Target, 2-dehydro-3-deoxyphosphogluconate aldolase from Micromonosporaceae: MAILRGLSPSETVELANRAWDAGVSLLEVPIGRPEHVAALTATVAAGAERGQLVGAGTVITREQVRVAAQAGARYTVAPGFDPAVLAASLAAGLPHLPGVGTATEVQRAQSAGCGWVKAFPATALGTAWFQAIQGPFPDLQYVATGGLTVDTVPGFLAAGARVAAVGTGLADPGQYERLVALVKSHSG

Starting binder, a 66-residue minibinder: MDFLLEMFLSMMNTNPKFRKVLGKNLKKFLRSVSKSTRFFYEGKSFSPSELIDYLEKKGIIEKDDR

Computed backbone of the complex, before any changes:
Amino acid sequence: MAILRGLSPSETVELANRAWDAGVSLLEVPIGRPEHVAALTATVAAGAERGQLVGAGTVITREQVRVAAQAGARYTVAPGFDPAVLAASLAAGLPHLPGVGTATEVQRAQSAGCGWVKAFPATALGTAWFQAIQGPFPDLQYVATGGLTVDTVPGFLAAGARVAAVGTGLADPGQYERLVALVKSHSG
Amino acid sequence: MDFLLEMFLSMMNTNPKFRKVLGKNLKKFLRSVSKSTRFFYEGKSFSPSELIDYLEKKGIIEKDDR
């Protein structure tokens, strides 16, 4: 997964196209600030040309759900779990990926029908957190998010995260080359 | 692609109040991807149109009103 935070519309589209070219199909554009909505809208338009879908990130209010839906996002992502945001997203017809970091949050997300959760911040939680949480919650799928680099991704996947998210480090050509190699090694 | 399919189906299963609106948007999603896209569901491979037909036959999503 690629998270394209805090960039201009043209920079976001450029990195989105790079991520899609590398075979990264899961992409989110955070809208925690109103000025970031233009980047989401532009990325949705670019994705439509390629048959690729875009999620809105940092959707933590009902207003942000409405903004994300109007911009053409196909799912919503949050750093935490709020049942009111979940309900608003579902009422708009958009699946929701909530963030968790504790067993209580995982349990609440599961009870609300979230088969997928974002584990945030993954580097602070550690790979051991992913190994441990699957004991009591074996049926959920985990997205490792926050502080990962291309080099640390394999450790989180091996610990049981089904998806690992990287940020705007894709702009660095060295990191991009390593990402391409990583995706090829895990797509077989 | 399977990520988003799985999220829709999980939410629909646990949240019957929103099943109709989620199912409608699941069809919109499946219609928006390349026709050559493959989805793996229940151990089978589907094109987007084949998966729509399958889910309608299973009663998981509603057929179009026309």

The site on the target includes strand residues L26, Y75 and W116, a helix carrying L90 and A91, and loops at G93–L97 and G113–G115. The target's L53, R74 and R162 lie at its edges. The starting binder lays its first helix across W116 and these loops, while its second helix runs from the target's G93 toward L53. All structures and outcomes here come from computational prediction, and none has been measured in an experiment.

Each candidate is compared with the parent sequence, the best design so far, and its substitutions carry forward only if it becomes the new parent. Substitutions always refer to the binder.

M1Y+S32T is expected to hurt badly. In the parent, the binder's terminal M1 only grazes the target's S25, G51 and Q52, and S32 in the second helix sits loosely by the target's G51, L53 and R74. The candidate cannot be placed on the target with confidence, and such light original contacts do not explain why.

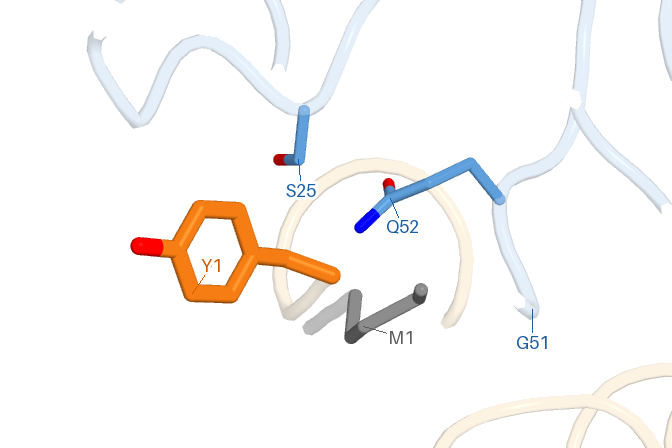
M1Y near the target's S25, G51 and Q52, with the old side chain in gray, the new one in orange and target residues in blue. These views use one predicted model apiece and draw its polar contacts as dashes; the text goes by what most predictions agree on, which may be fewer bonds.

M11Q is expected to help, and becomes the parent sequence. Methionine at this first-helix position packs against the target's L86, L90, H96 and C114. Glutamine rests on the target's L90 and P95 and hydrogen-bonds to the backbone of H96, while its own backbone bonds to that of G113. The gain probably comes from giving the target's loop backbone a polar partner, which methionine's side chain cannot readily be.

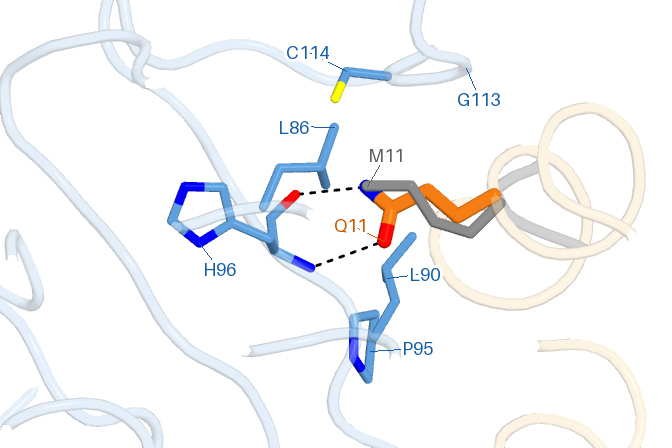
M11Q with the target's L86, L90, P95, H96, G113 and C114.

E6R+Q11M+S32A is expected to hurt by a wide margin. The binder's E6, in the first helix, hydrogen-bonds to the target's W116 and forms a salt bridge with R162. Arginine loses both and brings positive charge next to positive charge. Restoring methionine also gives up the bond to the target's H96, while the binder's A32 is as loosely engaged as serine. Charge repulsion plausibly adds to the cost of the reversion.

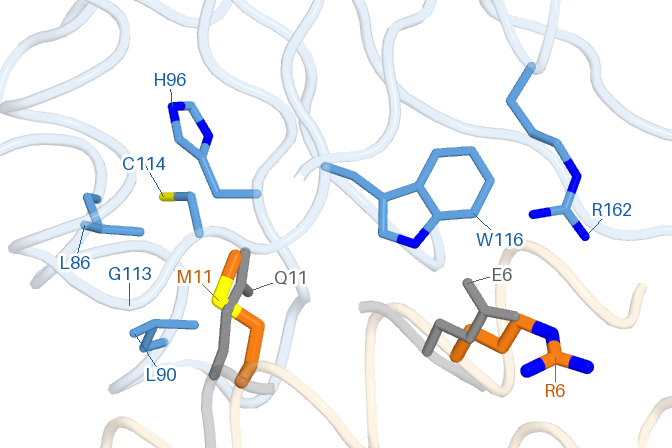
Q11M and E6R with target residues including L90, H96, W116 and R162.

With K28R+K44R+K57E, the expected binding is about the same, so the parent stays. Arginine at binder position 28, in the second helix, packs against the target's R74, which lysine only brushes, but their like charges may offset any benefit. Binder positions 44 and 57 have no lasting contact with the target before or after.

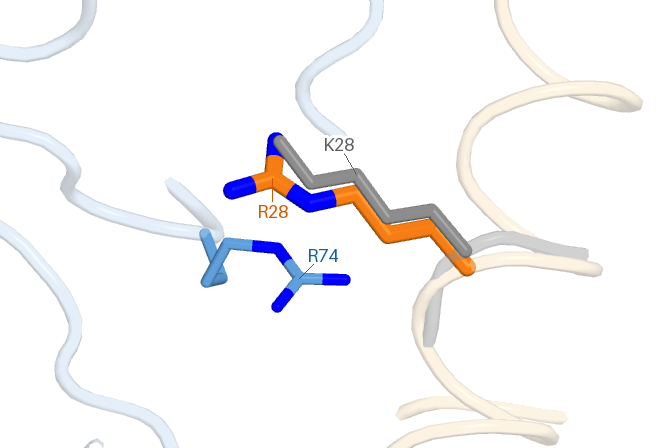
K28R beside the target's R74.

S10A+Q11K is expected to hurt severely, leaving no reliable bound arrangement. In the parent's first helix, S10 hydrogen-bonds to the backbone of the target's G113 and G115, and Q11 to that of H96. Alanine has no hydroxyl, and lysine replaces a neutral amide with a charge that is costly to bury. Either could undermine the fit against these loops.

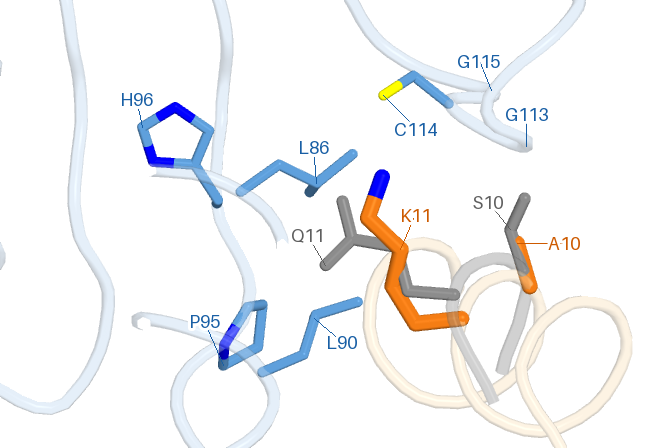
Q11K and S10A with target residues including H96, G113 and G115.

The candidate M1R+F8Y+K28E is expected to hurt a great deal. The binder's Y8, in the first helix, lies on the target's P95 just as phenylalanine does. Its R1 only skims the target's G51 and Q52, and E28 forms no salt bridge with the target's R74. These small shifts in contact leave the loss unexplained.

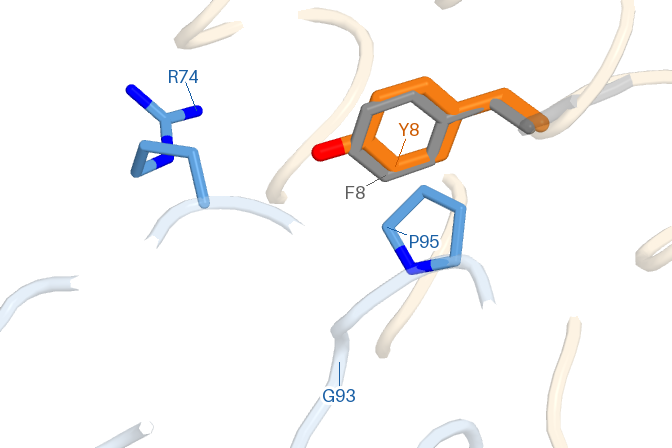
F8Y with the target's R74, G93 and P95.

On its own, F18K is expected to hurt. The binder's F18 sits in the loop between the first two helices and covers the target's A87, L90 and A91. Lysine keeps the contacts with L90 and A91 but loses A87, and the binder's Q11 and N15 lose their bonds to the backbone of the target's G113 and A112. A charged side chain probably suits this nonpolar patch poorly.

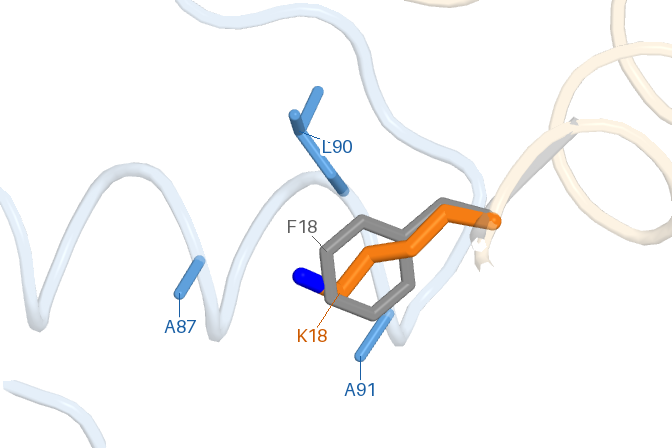
F18K against the target's A87, L90 and A91.

F8S+F18W is expected to hurt heavily. Serine at binder position 8 hardly reaches the target's P95, although the binder's L4 now packs there. Tryptophan lies on the target's L90 and A91 without contacting A87. Uncovering the proline is a plausible cause, but the bulkier ring at position 18 could also contribute.

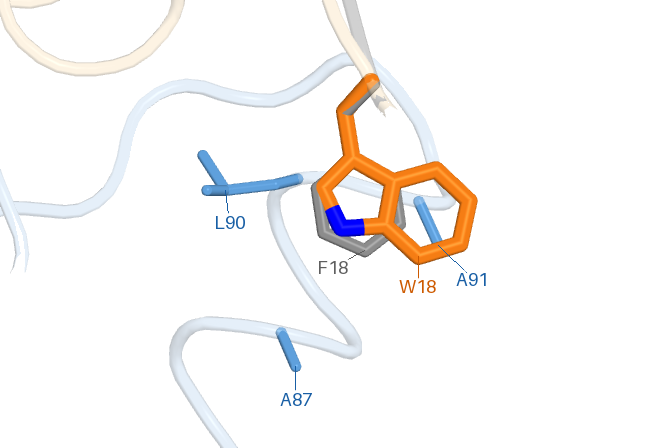
F18W against the target's A87, L90 and A91.

F3M+F18A is expected to make little difference, and is not kept. In the binder's first helix, F3 packs against the target's L26, Y75, L97 and W116, of which methionine retains L26 and W116. Alanine at position 18 keeps only the target's L90. The binder's L4 and L22 pick up the target's L26 and P95 respectively, which may compensate for these losses and for lost bonds to the target's A112 and G113.

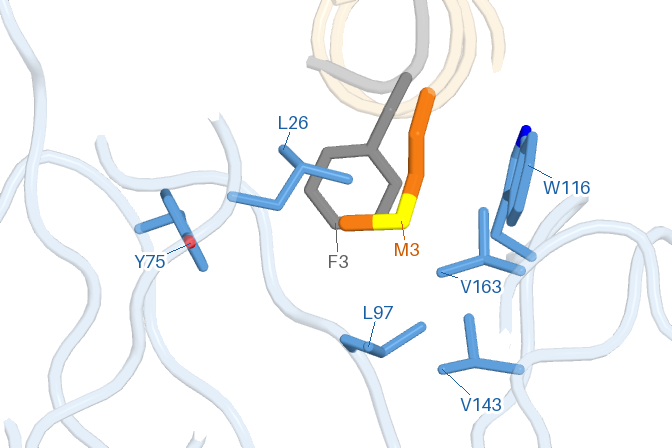
F3M with target residues including L26, Y75, L97 and W116.

F3M+F18Y is expected to help, and both substitutions enter the parent sequence. The binder's M3 again rests on the target's L26 and W116, and Y18 covers L90 and A91. The backbone bond between the binder's Q11 and the target's G113 is lost. This candidate differs from the previous one only at position 18, so alongside M3, tyrosine is favored over alanine, probably because its ring covers more of the target's helix.

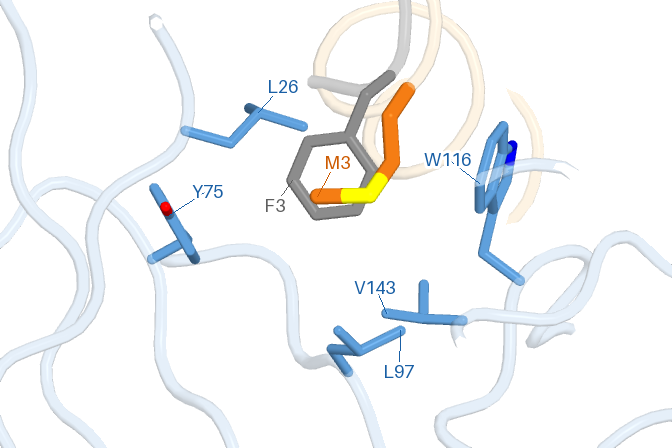
F3M among the target's L26, Y75, L97, W116 and V143.

M3H+E6Y+T14V, all in the first helix, is expected to hurt substantially. Histidine keeps the target's L26 and W116 and adds V163, while valine keeps G113 but loses A112. Tyrosine at position 6 gives up both the hydrogen bond to the target's W116 and the salt bridge with R162, and the binder's S10 lets go of the target's G115. Those polar losses are a likely cause, though no substitution is tested separately.

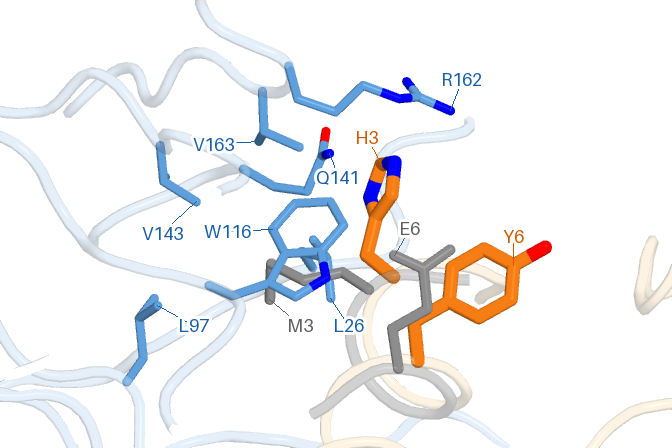
M3H and E6Y with target residues including L26, W116, R162 and V163.

S34N is expected to leave binding essentially unchanged, and the parent stands. Neither serine nor asparagine at this binder loop position holds a steady contact with the target. The backbone bond from the binder's Q11 to the target's G113 returns without any clear benefit.

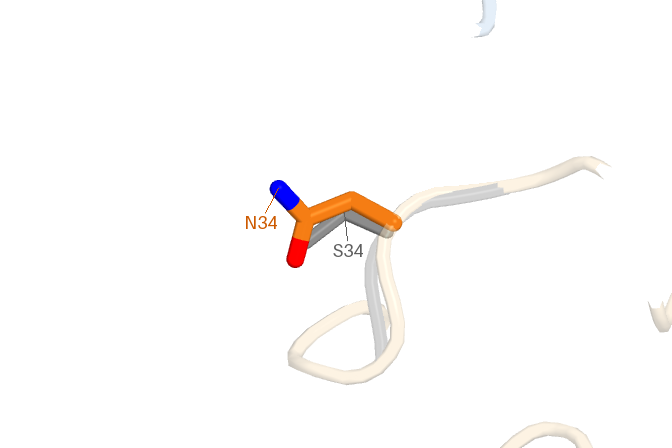
S34N, with no target residue close enough to be drawn.

E6D+L22S+K28R is expected to hurt considerably. Aspartate keeps the hydrogen bond to the target's W116 but loses the salt bridge with R162, presumably because it is shorter than glutamate. In the second helix, serine largely gives up leucine's packing on the target's L90 and G93, while R28 lies against the target's R74 much as lysine does. The binder's S10 also loses the target's G115. The two shortened side chains are the likelier culprits.

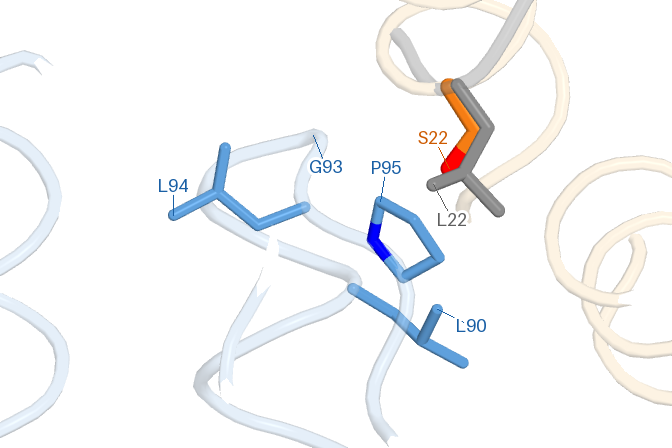
L22S with the target's L90, G93, L94 and P95.

V21P+D65W is expected to help, giving a new parent sequence. Valine near the start of the binder's second helix packs on the target's G93, whereas proline only lightly touches L90, A91 and G93. The binder's L22 gains the target's P95, and position 65 makes no steady contact as either residue. Proline may help set the start of the helix, but the contacts do not establish which substitution matters.

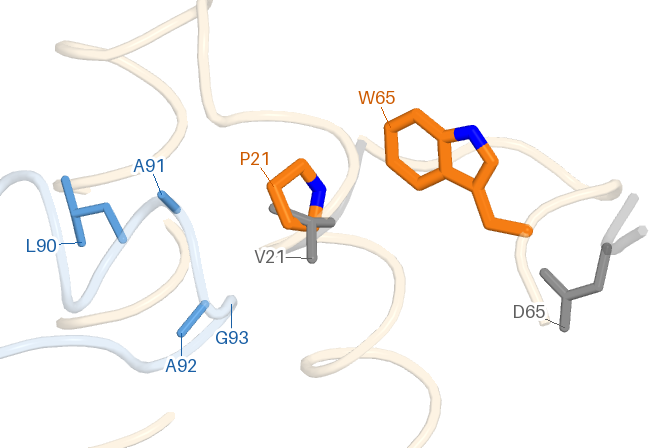
V21P and D65W, with the target's L90, A91, A92 and G93.

L4A+E6K is expected to hurt. Alanine in the first helix trades leucine's contact with the target's Y75 for one with L53. Lysine loses the bond to the target's W116 and puts a like charge near R162, and the binder's S10 releases the backbone of the target's G113 and G115. This fits the earlier losses whenever the binder's E6 is replaced, although L4A may share the blame.

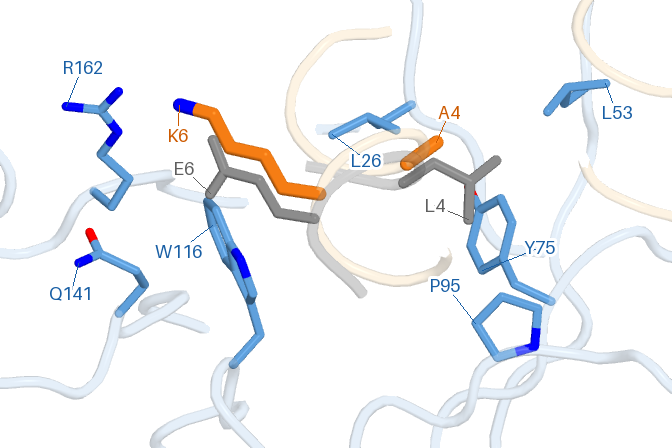
L4A and E6K with target residues including L53, Y75, W116 and R162.

For K28R alone, no real change in binding is expected, and the parent keeps its lysine. Both side chains pack against the target's R74, and arginine still places a positive charge near it, so the swap appears to offer nothing new.

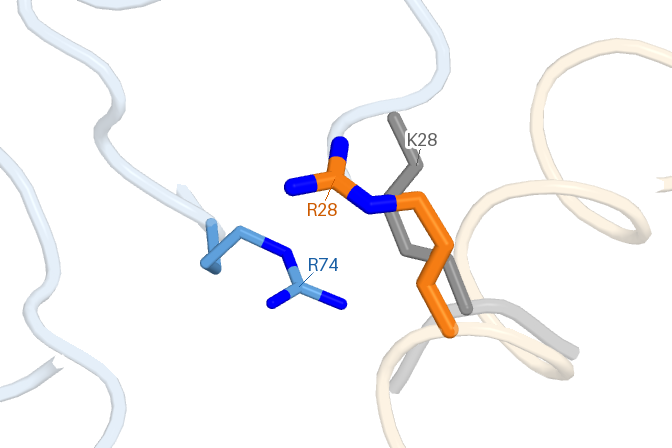
K28R next to the target's R74.

N25G+F29M+S32D, along the second helix, is expected to help and becomes the parent sequence. Glycine gives up asparagine's hydrogen bonds to the target's R74 and G93, though the backbone of the binder's K28 now bonds to R74. Methionine takes over phenylalanine's packing on the target's L53. Aspartate turns a marginal contact into a salt bridge with the target's R74. That charge pair is an appealing explanation, but the gain belongs to the substitutions as a group.

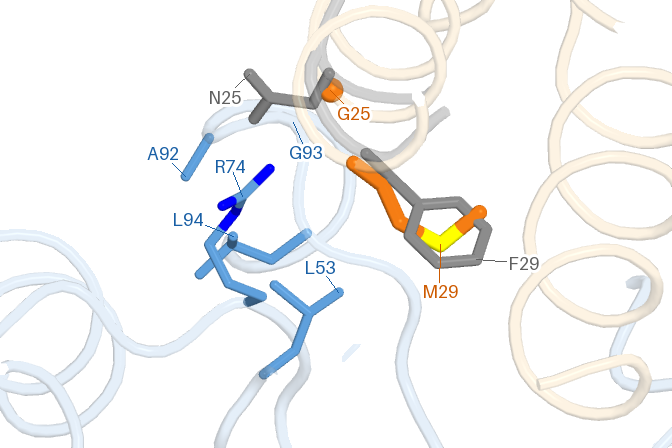
N25G and F29M with the target's L53, R74, A92, G93 and L94.

T14N+P21N is expected to be roughly neutral, and is not carried forward. The binder's N14 keeps the target's G113 but loses A112, while N21 adds a hydrogen bond to the backbone of the target's A91. The binder's L22 gains the target's L94 and P95, and L4 loses the target's L26. Gains and losses seem to balance.

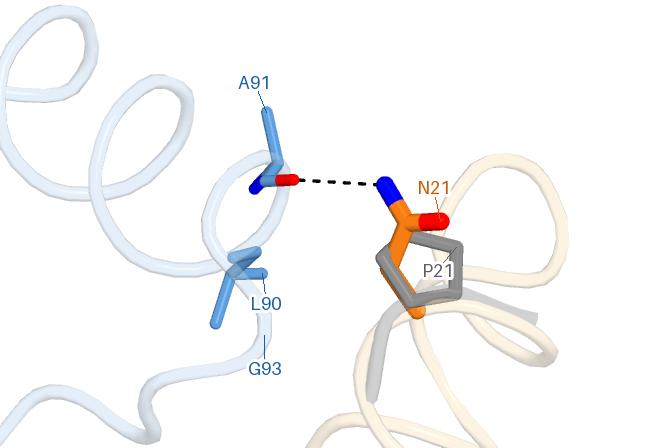
P21N with the target's L90, A91 and G93.

The best design carries F3M+M11Q+F18Y+V21P+N25G+F29M+S32D+D65W. It is predicted to bind far better than the starting binder, with a confidently modelled interface.

Final binder: MDMLLEMFLSQMNTNPKYRKPLGKGLKKMLRDVSKSTRFFYEGKSFSPSELIDYLEKKGIIEKDWR

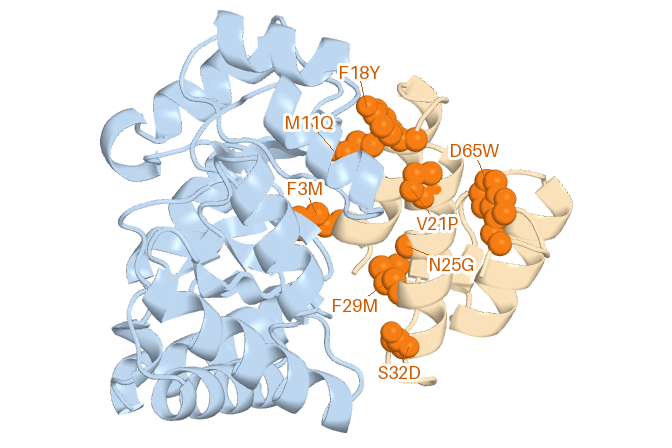
The final complex, with the target in pale blue, the binder in pale orange and side chains that differ from the start as orange spheres.

The predictions favor a first helix that combines nonpolar packing with well-placed polar groups. Glutamine at binder position 11, bonding to the backbone of the target's H96, has the clearest individual support. Glutamate at 6 reaches the target's W116 and R162, and serine at 10 bonds to its G113 and G115, although both are only ever replaced alongside other residues. Around them, the binder's M3, L4, M7 and F8 cover the target's L26, Y75, P95 and W116.

Beyond that helix, the favored design has tyrosine at 18 and leucine at 22 over the target's L90, a nonpolar residue at 29 on its L53, and aspartate at 32 facing its R74. Binder positions 34, 44 and 57 appear tolerant of the changes tried, as does position 28 of arginine. The predictions argue against lysine at 18 and, less directly, against positive charge at 6 or 11, removing the hydroxyl at 10, and shrinking 8 or 22 to serine.